# Shaping a helical minibinder against a Pseudovibrio MarR regulator

An arginine sits in a loop between two helices of the target, a MarR-family DNA-binding transcriptional regulator from Pseudovibrio. Its side chain offers both a hydrocarbon stem for packing and a charged tip for hydrogen bonds and salt bridges. The binder is a helical protein of 76 residues.

Target sequence: MSVSKESVSLWIALNRVQKTIYTEIESTFKAERFPPLSWYDILWELENAPDGLRQFELEDRVLFQQANLSRVIQSLAKAALVESKPAPKDKRGKTLYITEKGKDLRAQMWQTYERMLIEKLDTKVSADNATQLAEALKTLL

Starting binder sequence: SEDDLWFRLFSYYYALLKRAKAEGKPPLAPLEELAGYFEAAMEANERGDSESAVYFMKELIAAEFGEEILREILSQ

The two are predicted to dock like this:
């Protein structure tokens, strides 16, 4: 066995921080009667892709793992937060777009999400350290 | 269908919630009870159980905004 104890410690820290912050945000969304983070994640990705995304592209972009992306997309579509259209260059495929209602809900959820990120990150990590940490973590991708 | 009713109830709920927040209106029931109904509705929807999702969303609207508001939504 050759893995360093420092790498194991990093692995544990990453998982504990992500789990804690994710769980607290999710609990706060539920208390404020917002949909789960999985809906926010999809809405944000679609908002930042105004030309639309195929489902497989969306799956590669989402921040949080979703066990049933197709079902979440269907729920978003039934709530009129997302719509699908024939793909521009492959009419048998479908391209997903955020609606104006979807943008509005995402913006409302962002107010709570941003407050939580301030409480969990801004109050505990300086901007310089956050930049260094984010850059270091990106090298592992 | 129950899926269509879910969509209507979900859409109306957020319109009502946004208006109540803007007007400073407190909910008619404790937030713990409301959060419980909401969580149950979302869990049911996630598993594809539209009947349960509709049931809990109706309970949520009635508990938060009153039976009359629920009846108005259902009459459309």
């Amino acid at each position: 066995m050759s893995v360093s104890k420092e790498s194991v410690s990093l692995w544990i820290a990453l998982n504990r921080v992500q789990k804690t912050i994710y769980t607290e945000i999710e609990s706060t969304f539920k208390a404020e009667r917002f949909p789960p983070l999985s809906w926010y994640d999809i809405l944000w990705e679609l908002e930042n892709a105004p030309d639309g995304l195929r489902q497989f592209e969306l799956e590669d972009r989402v921040l949080f793992q979703q066990a049933n992306l197709s079902r979440v997309i269907q729920s978003l579509a039934k709530a009129a937060l997302v719509e699908s259209k024939p793909a521009p260059k492959d009419k048998r495929g479908k391209t997903l777009y955020i609606t104006e209602k979807g943008k509005d809900l995402r913006a409302q959820m962002w107010q709570t999400y941003e407050r939580m990120l301030i409480e969990k990150l801004d109050t505990k990590v300086s901007a310089d350290n956050a930049t260094q940490l984010a850059e270091a973590l990106k090298t592992l991708l | 269908s129950e899926d269509d009713l879910w969509f209507r109830l979900f859409s109306y709920y957020y319109a009502l919630l946004k208006r109540a927040k803007a007007e400073g209106k407190p909910p008619l029931a404790p937030l713990e009870e409301l959060a419980g109904y909401f969580e149950a509705a979302m869990e049911a929807n996630e598993r594809g159980d539209s009947e349960s999702a509709v049931y809990f969303m109706k309970e949520l609207i009635a508990a938060e905004f009153g039976e009359e508001i629920l009846r108005e939504i259902l009459s459309q």

All structures and binding effects described here are computed, not measured, and may be mistaken. Each variant is made from the best design so far and compared with it, and edited positions always belong to the binder. The starting design cannot be placed on the target with confidence.

## The binder's first two helices and the adjoining loop

The first variant changes Y to F at position 13, in helix 1, where the tyrosine has no assignable contacts. Put simply, the edit is predicted to make the binder stick less tightly. Neither design docks reliably, so the loss cannot be traced to a contact of the missing hydroxyl.

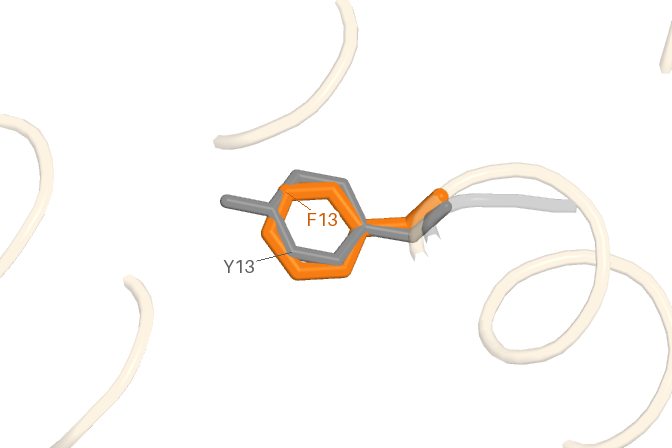
Y to F at position 13, with the old binder laid onto the new pose, the old side chain gray and the new orange; target residues, blue in close-ups, are too distant to be drawn. Throughout, dashed lines are the polar contacts of just the one model drawn; only those that persist from model to model count as bonds in the text.

The next edit is L to I at position 34, in helix 2, again without known partners. The computed result is a regression from the starting design. The placement remains uncertain and offers no explanation.

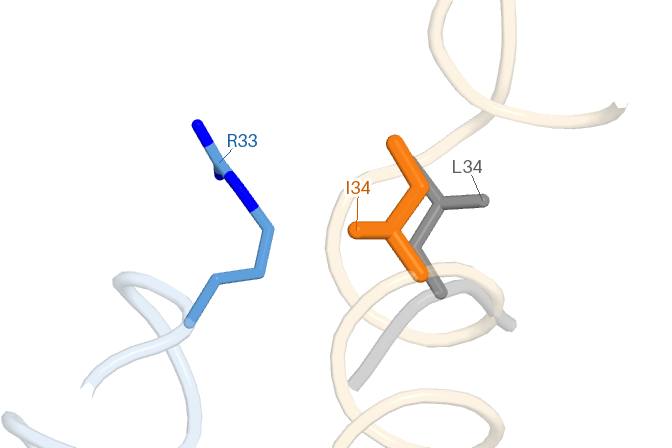
L to I at position 34, beside target R33.

G to E at position 48 adds an acidic side chain to a loop whose contacts are likewise undefined. The sequence containing it is predicted to bind more tightly and becomes the best design so far. The binder now docks confidently, with its E48 against target R71. A glutamate plausibly suits this positive neighbourhood, although the modelled contact is packing and not a salt bridge.

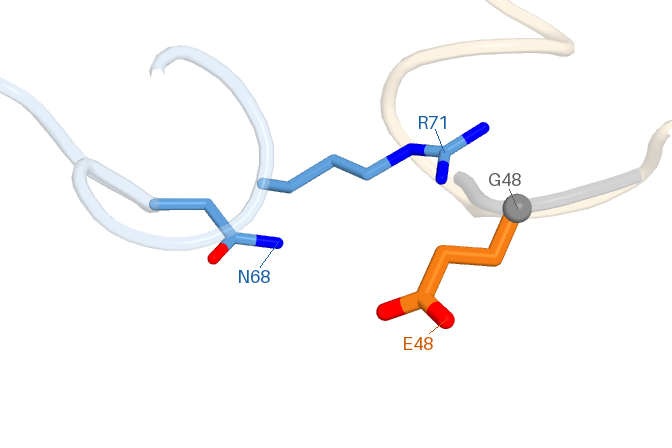
G to E at position 48, with target N68 and R71.

## The target surface around K30 and R33

E to D at position 39 shortens a helix 2 residue that lies against target K30 and forms a salt bridge with it. Following this edit, the binder is expected to bind far less tightly. It no longer has a dependable placement, perhaps because aspartate reaches the lysine less easily in this design.

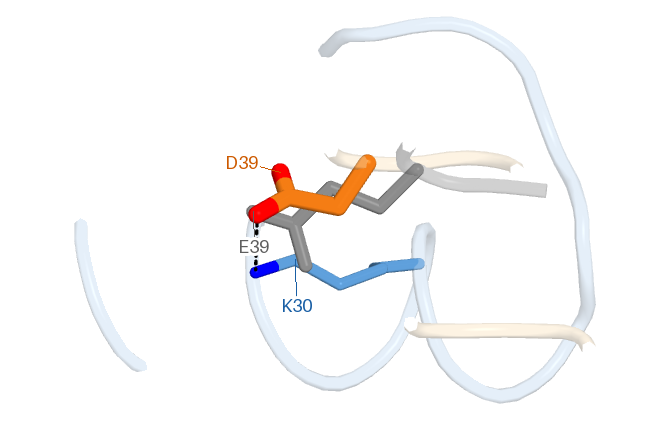
E to D at position 39, beside target K30.

Another variant combines S to Q at position 11 with E to D at position 64. The serine, in helix 1, grazes target A79 and K101, and the glutamate, in helix 3, forms a salt bridge with target R33. In short, the pair is predicted to make the binder stick far less tightly. No reliable complex emerges, and this variant cannot separate the two effects.

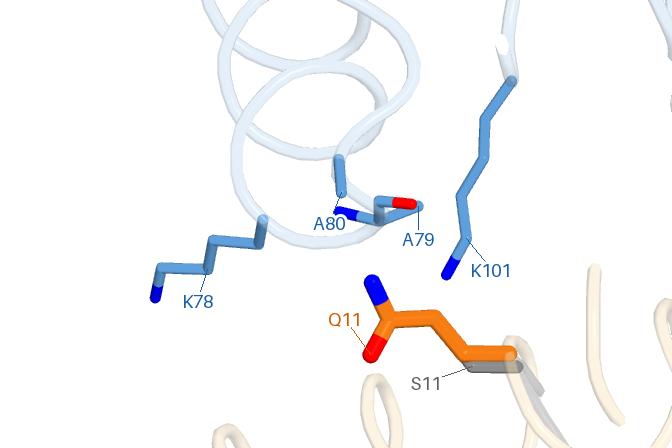
S to Q at position 11, with target K78, A79, A80 and K101.

Three edits then come together: K to R at position 21, A to G at position 29 and E to K at position 43. Binder K21, in helix 1, brushes target F34; binder A29, in a loop, has no lasting contact; and binder E43, in helix 2, brushes target K30. The prediction is a large improvement on the best design so far, and all three are carried forward. Binder R21 rests against target E32 and hydrogen-bonds to its backbone, despite the like charge of target R33 nearby. Binder G29 and K43 make no steady contact. The arginine offers the most visible explanation, but loop flexibility and overall charge may also matter, and no edit is isolated.

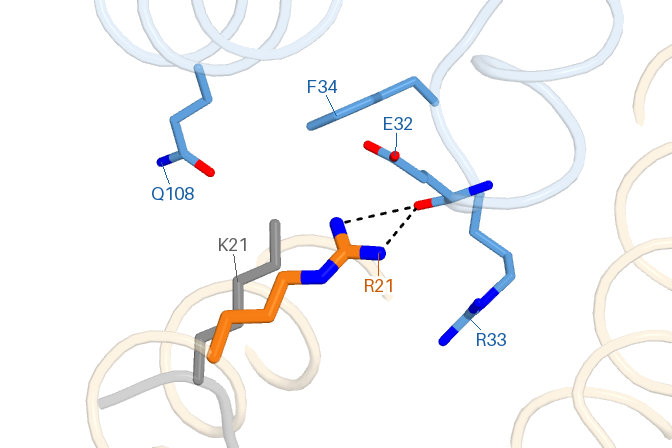
K to R at position 21, with target E32, R33, F34 and Q108.

The next variant carries S to Q at position 11, L to A at position 34 and E to D at position 46. Here the serine hydrogen-bonds to target K101, the leucine leans on target R33, and the glutamate lightly touches target N68 and R71. This sequence is predicted to bind far more loosely. Its position on the target is unresolved, leaving each edit's share unknown.

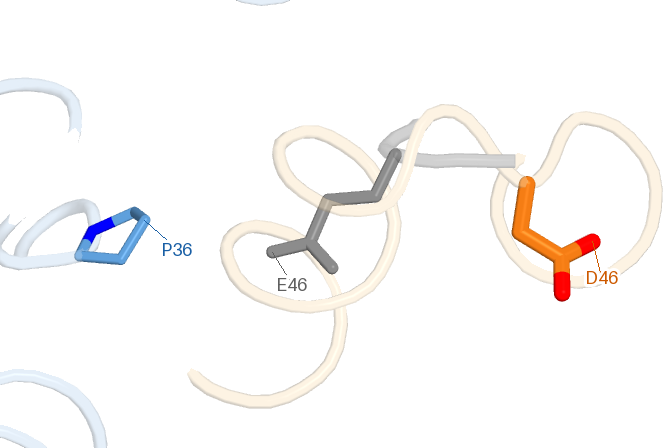
E to D at position 46, near target P36, with the variant laid onto the earlier design's pose.

L to N at position 31 is paired with E to D at position 39, both in helix 2. The leucine only skims target R33, while the glutamate still has its packing and salt bridge with target K30. Following these edits, the binder is expected to bind more tightly, and both are kept.

Binder N31 hydrogen-bonds to target R33 and to the backbone of target A31, and binder D39 stays against K30 without the salt bridge. Elsewhere, binder E46 gains a backbone hydrogen bond to target N68, binder R21 is no longer close to the charge of R33, and binder F38 leaves target P35. An amide probably suits this polar edge better than leucine does. Since aspartate alone was unfavourable earlier, asparagine is the likelier contributor, but it is not tested alone and the surrounding sequence has changed.

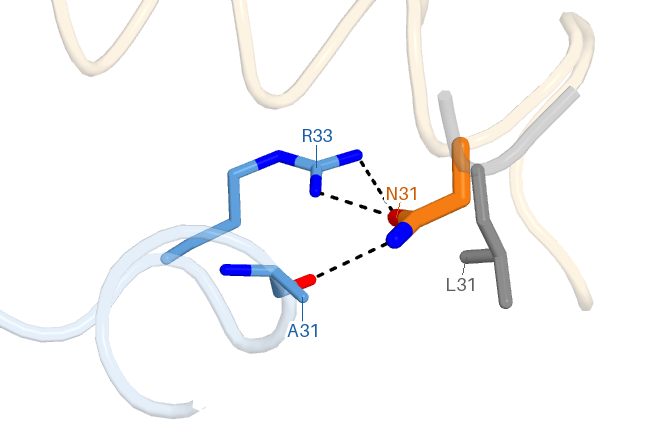
L to N at position 31, with target A31 and R33.

## The face of helix 1 and its neighbours

S to Q at position 11 is now made alone, in a design where the serine has no persistent target contact. Put simply, the edit makes the modelled binder stick far less tightly. The glutamine lies against target A79 and hydrogen-bonds to its backbone. Binder F7, R21 and D39 also gain interactions with target A79, F34 and K30, respectively. However, binder F7 leaves target R71, and binder N31 loses its hydrogen bonds. The longer side chain may shift the binder, buying local contacts at the expense of more valuable ones.

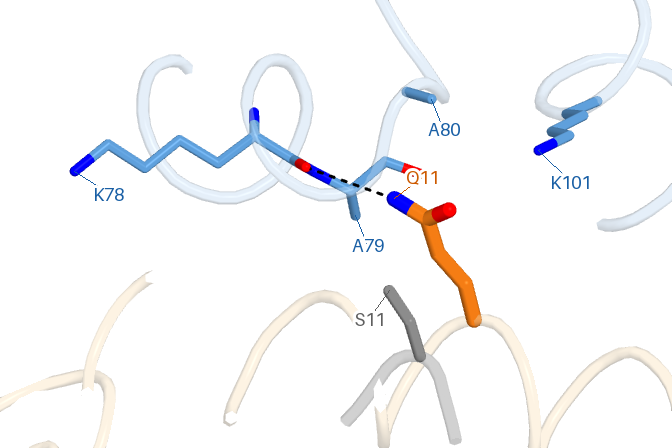
S to Q at position 11, with target K78, A79, A80 and K101.

S to Q at position 11 is next joined by Y to F at position 13. The serine has no steady partner, whereas the tyrosine both packs against target R33 and hydrogen-bonds to it. The computed outcome is a large regression, with no trustworthy placement. Phenylalanine cannot supply that hydrogen bond, but the glutamine could account for the loss by itself.

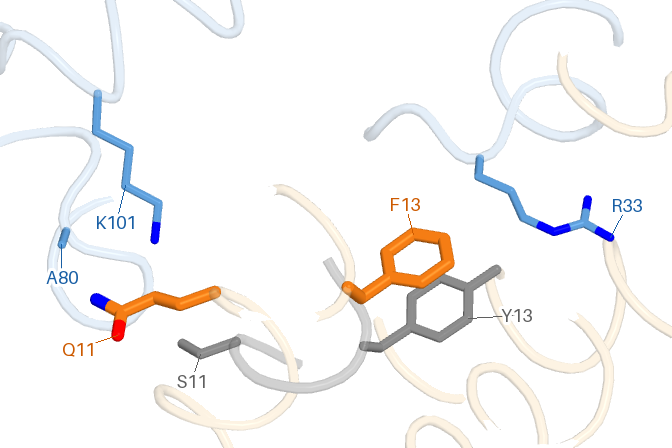
Y to F at position 13 and S to Q at position 11, with target R33, A80 and K101.

D to I at position 3 and R to E at position 21 alter opposite ends of helix 1. The aspartate forms salt bridges with target R71 and K78, and the arginine hydrogen-bonds to the backbone of target E32. The sequence containing both is predicted to bind far more loosely and cannot be docked confidently. Either edit could be responsible, since one removes an acid from a basic patch and the other puts an acid near a target glutamate.

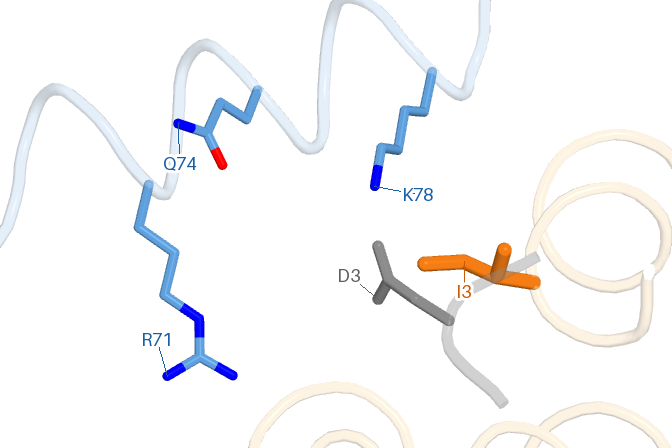
D to I at position 3, with target R71, Q74 and K78.

Another variant brings together S to Q at position 11, Y to F at position 13 and L to A at position 34. The serine lacks a stable contact, while the tyrosine and leucine both lie against target R33. Following these edits, the binder is expected to hold far less tightly. The complex is ill defined; a poorer fit around R33 may contribute, but the glutamine confounds that reading.

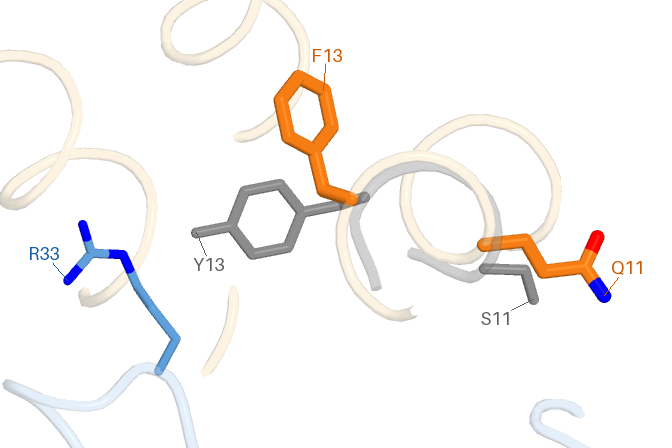
Y to F at position 13 and S to Q at position 11, with target R33, the variant being laid onto the earlier design's pose.

R to V at position 21 is combined with N to D at position 45. The arginine bonds to the backbone of target E32, and the asparagine, in helix 2, hydrogen-bonds to target R71 and S75, also engaging R71 through a backbone hydrogen bond. In plain terms, predicted binding becomes far weaker, and no secure placement is found. Neither new side chain can donate a hydrogen bond as the old ones can, which may outweigh any attraction between aspartate and R71.

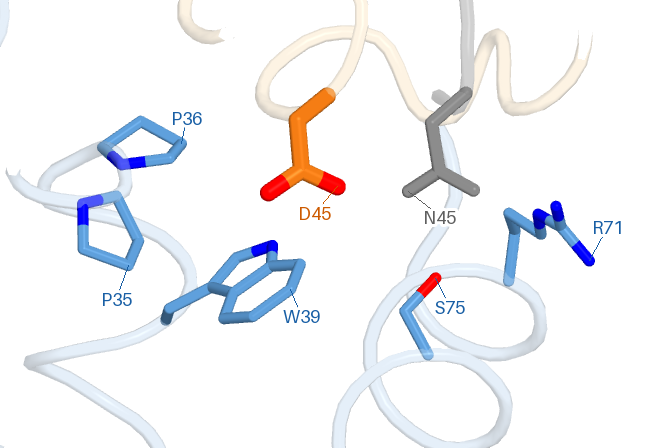
N to D at position 45, with target P35, P36, W39, R71 and S75, the variant being laid onto the earlier design's pose.

Y to H at position 14 replaces a helix 1 residue with no consistent target contact. The prediction is a regression from the best design so far. The histidine just reaches target L105, and binder D3, F7 and S11 gain contacts with target K78, A79 and K101, respectively. Meanwhile, binder N31 loses its hydrogen bonds and binder A35 leaves target K30. Helix 1 appears to gain at the expense of helix 2.

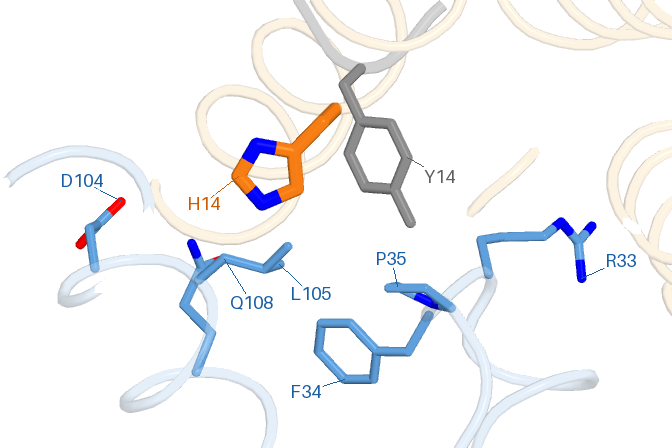
Y to H at position 14, with target R33, F34, P35, D104, L105 and Q108.

## Packing around target R33 and W39

L to A at position 34 and E to D at position 64 shorten two partners of target R33, the leucine that packs against it and the glutamate that pairs with its charge. This sequence is predicted to bind far more loosely. The aspartate keeps the salt bridge, but the alanine scarcely reaches R33. Binder N31 again loses its hydrogen bonds, although binder R21 and F38 gain packing with target F34 and P35, respectively. Lost bulk at position 34 is a plausible cause.

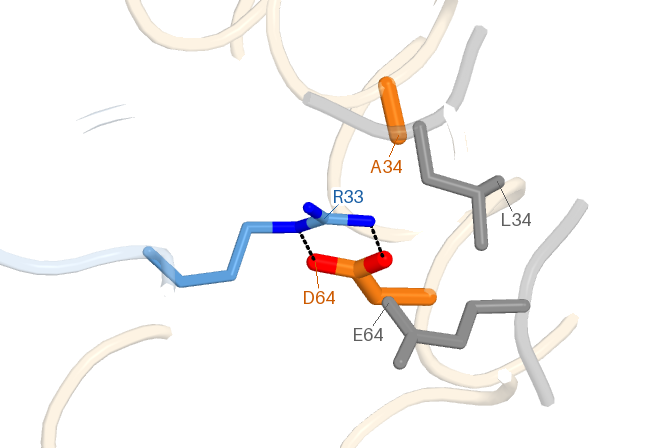
E to D at position 64 and L to A at position 34, with target R33.

L to A at position 34 is then made alone, trimming the leucine that rests on target R33. Following this edit, the binder is expected to bind far less tightly, and its placement becomes uncertain. Alanine therefore suffices for a large predicted loss, probably because a methyl group cannot support the arginine as leucine does. The cost of aspartate at position 64, if any, remains unknown.

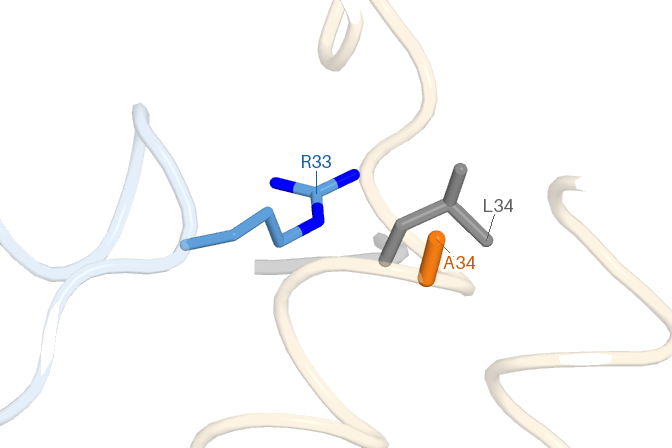
L to A at position 34, beside target R33.

F to W at position 7 enlarges a helix 1 ring that sits against target R71, S75 and K78. Put simply, the edit is predicted to make the binder stick less tightly. Tryptophan keeps S75 and K78 and reaches target W39 and A79, but leaves R71. Salt bridges from binder D3 to target R71 and from binder D4 to target K78 disappear, binder A35 leaves target K30, and binder R21 nears the like charge of target R33. New contacts of binder K18 with target Q108 and binder D39 with K30 apparently do not compensate. The larger ring may displace the neighbouring acids from their partners.

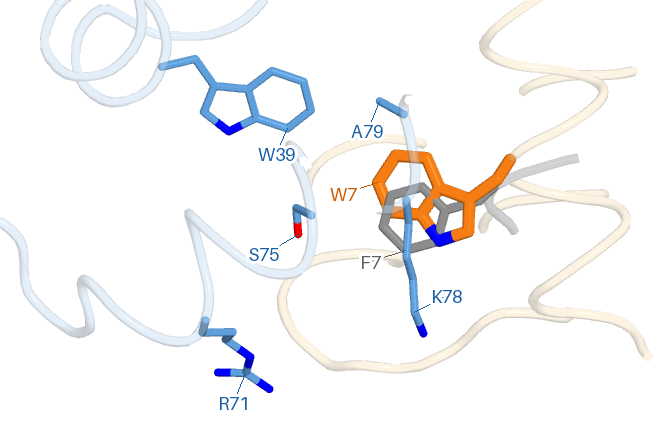
F to W at position 7, with target W39, R71, S75, K78 and A79.

L to S at position 17, L to F at position 34 and E to D at position 64 all concern target R33, which the leucines pack against and the glutamate holds in a salt bridge. The computed result is a large regression, without a reliable complex. Serine may offer too little nonpolar surface and phenylalanine an unsuitable shape, but their effects cannot be separated.

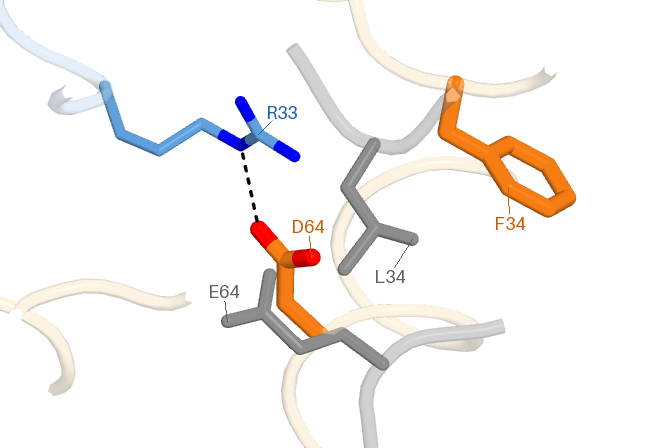
E to D at position 64 and L to F at position 34, with target R33.

## The whole interface

The best design overall is the variant that introduced L to N at position 31 and E to D at position 39. It also inherits G to E at position 48, K to R at position 21, A to G at position 29 and E to K at position 43. Its interface is confidently modelled, and its predicted binding is far better than that of the starting design.

Final binder sequence: SEDDLWFRLFSYYYALLKRARAEGKPPLGPNEELAGYFDAAMKANEREDSESAVYFMKELIAAEFGEEILREILSQ

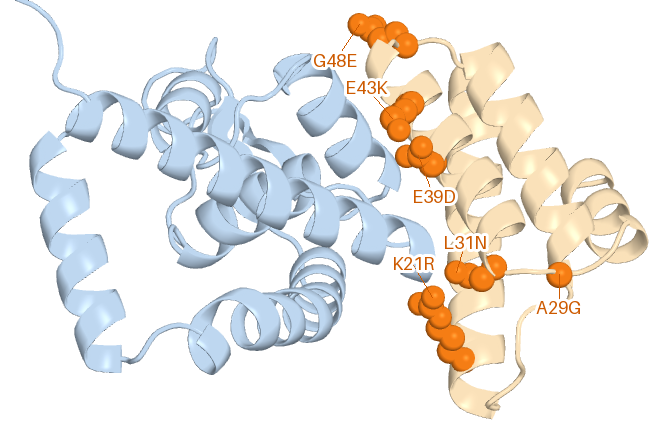
The whole final complex, with the target pale blue, the binder pale orange and the side chains that differ from the start as orange spheres.

The predictions favour a binder that surrounds target R33 with both nonpolar and polar partners. Binder Y13, L17, L34 and F38 supply packing, Y13 and N31 supply hydrogen bonds, and E64 supplies the opposite charge. Nearby, hydrogen-bond donors at binder positions 21 and 31 engage the backbone of target E32 and A31, while binder A35 and D39 rest against target K30.

At the target's basic patch around R71 and K78, the favoured binder has acids at positions 3, 4 and 48, phenylalanine at position 7 and a neutral amide at position 45. Binder E46 and E48 hydrogen-bond to target N68, and the hydrophobic binder residues F10 and M42 cover target W39. Several of these roles rest on modelled contacts alone, without an edit that isolates them.

The predictions disfavour replacing leucine at position 34, especially with alanine, as well as glutamine at position 11, tryptophan at position 7, phenylalanine at position 13 and histidine at position 14. More generally, they argue against gaining new contacts at the price of binder N31's hydrogen bonds or the salt bridges at the start of helix 1.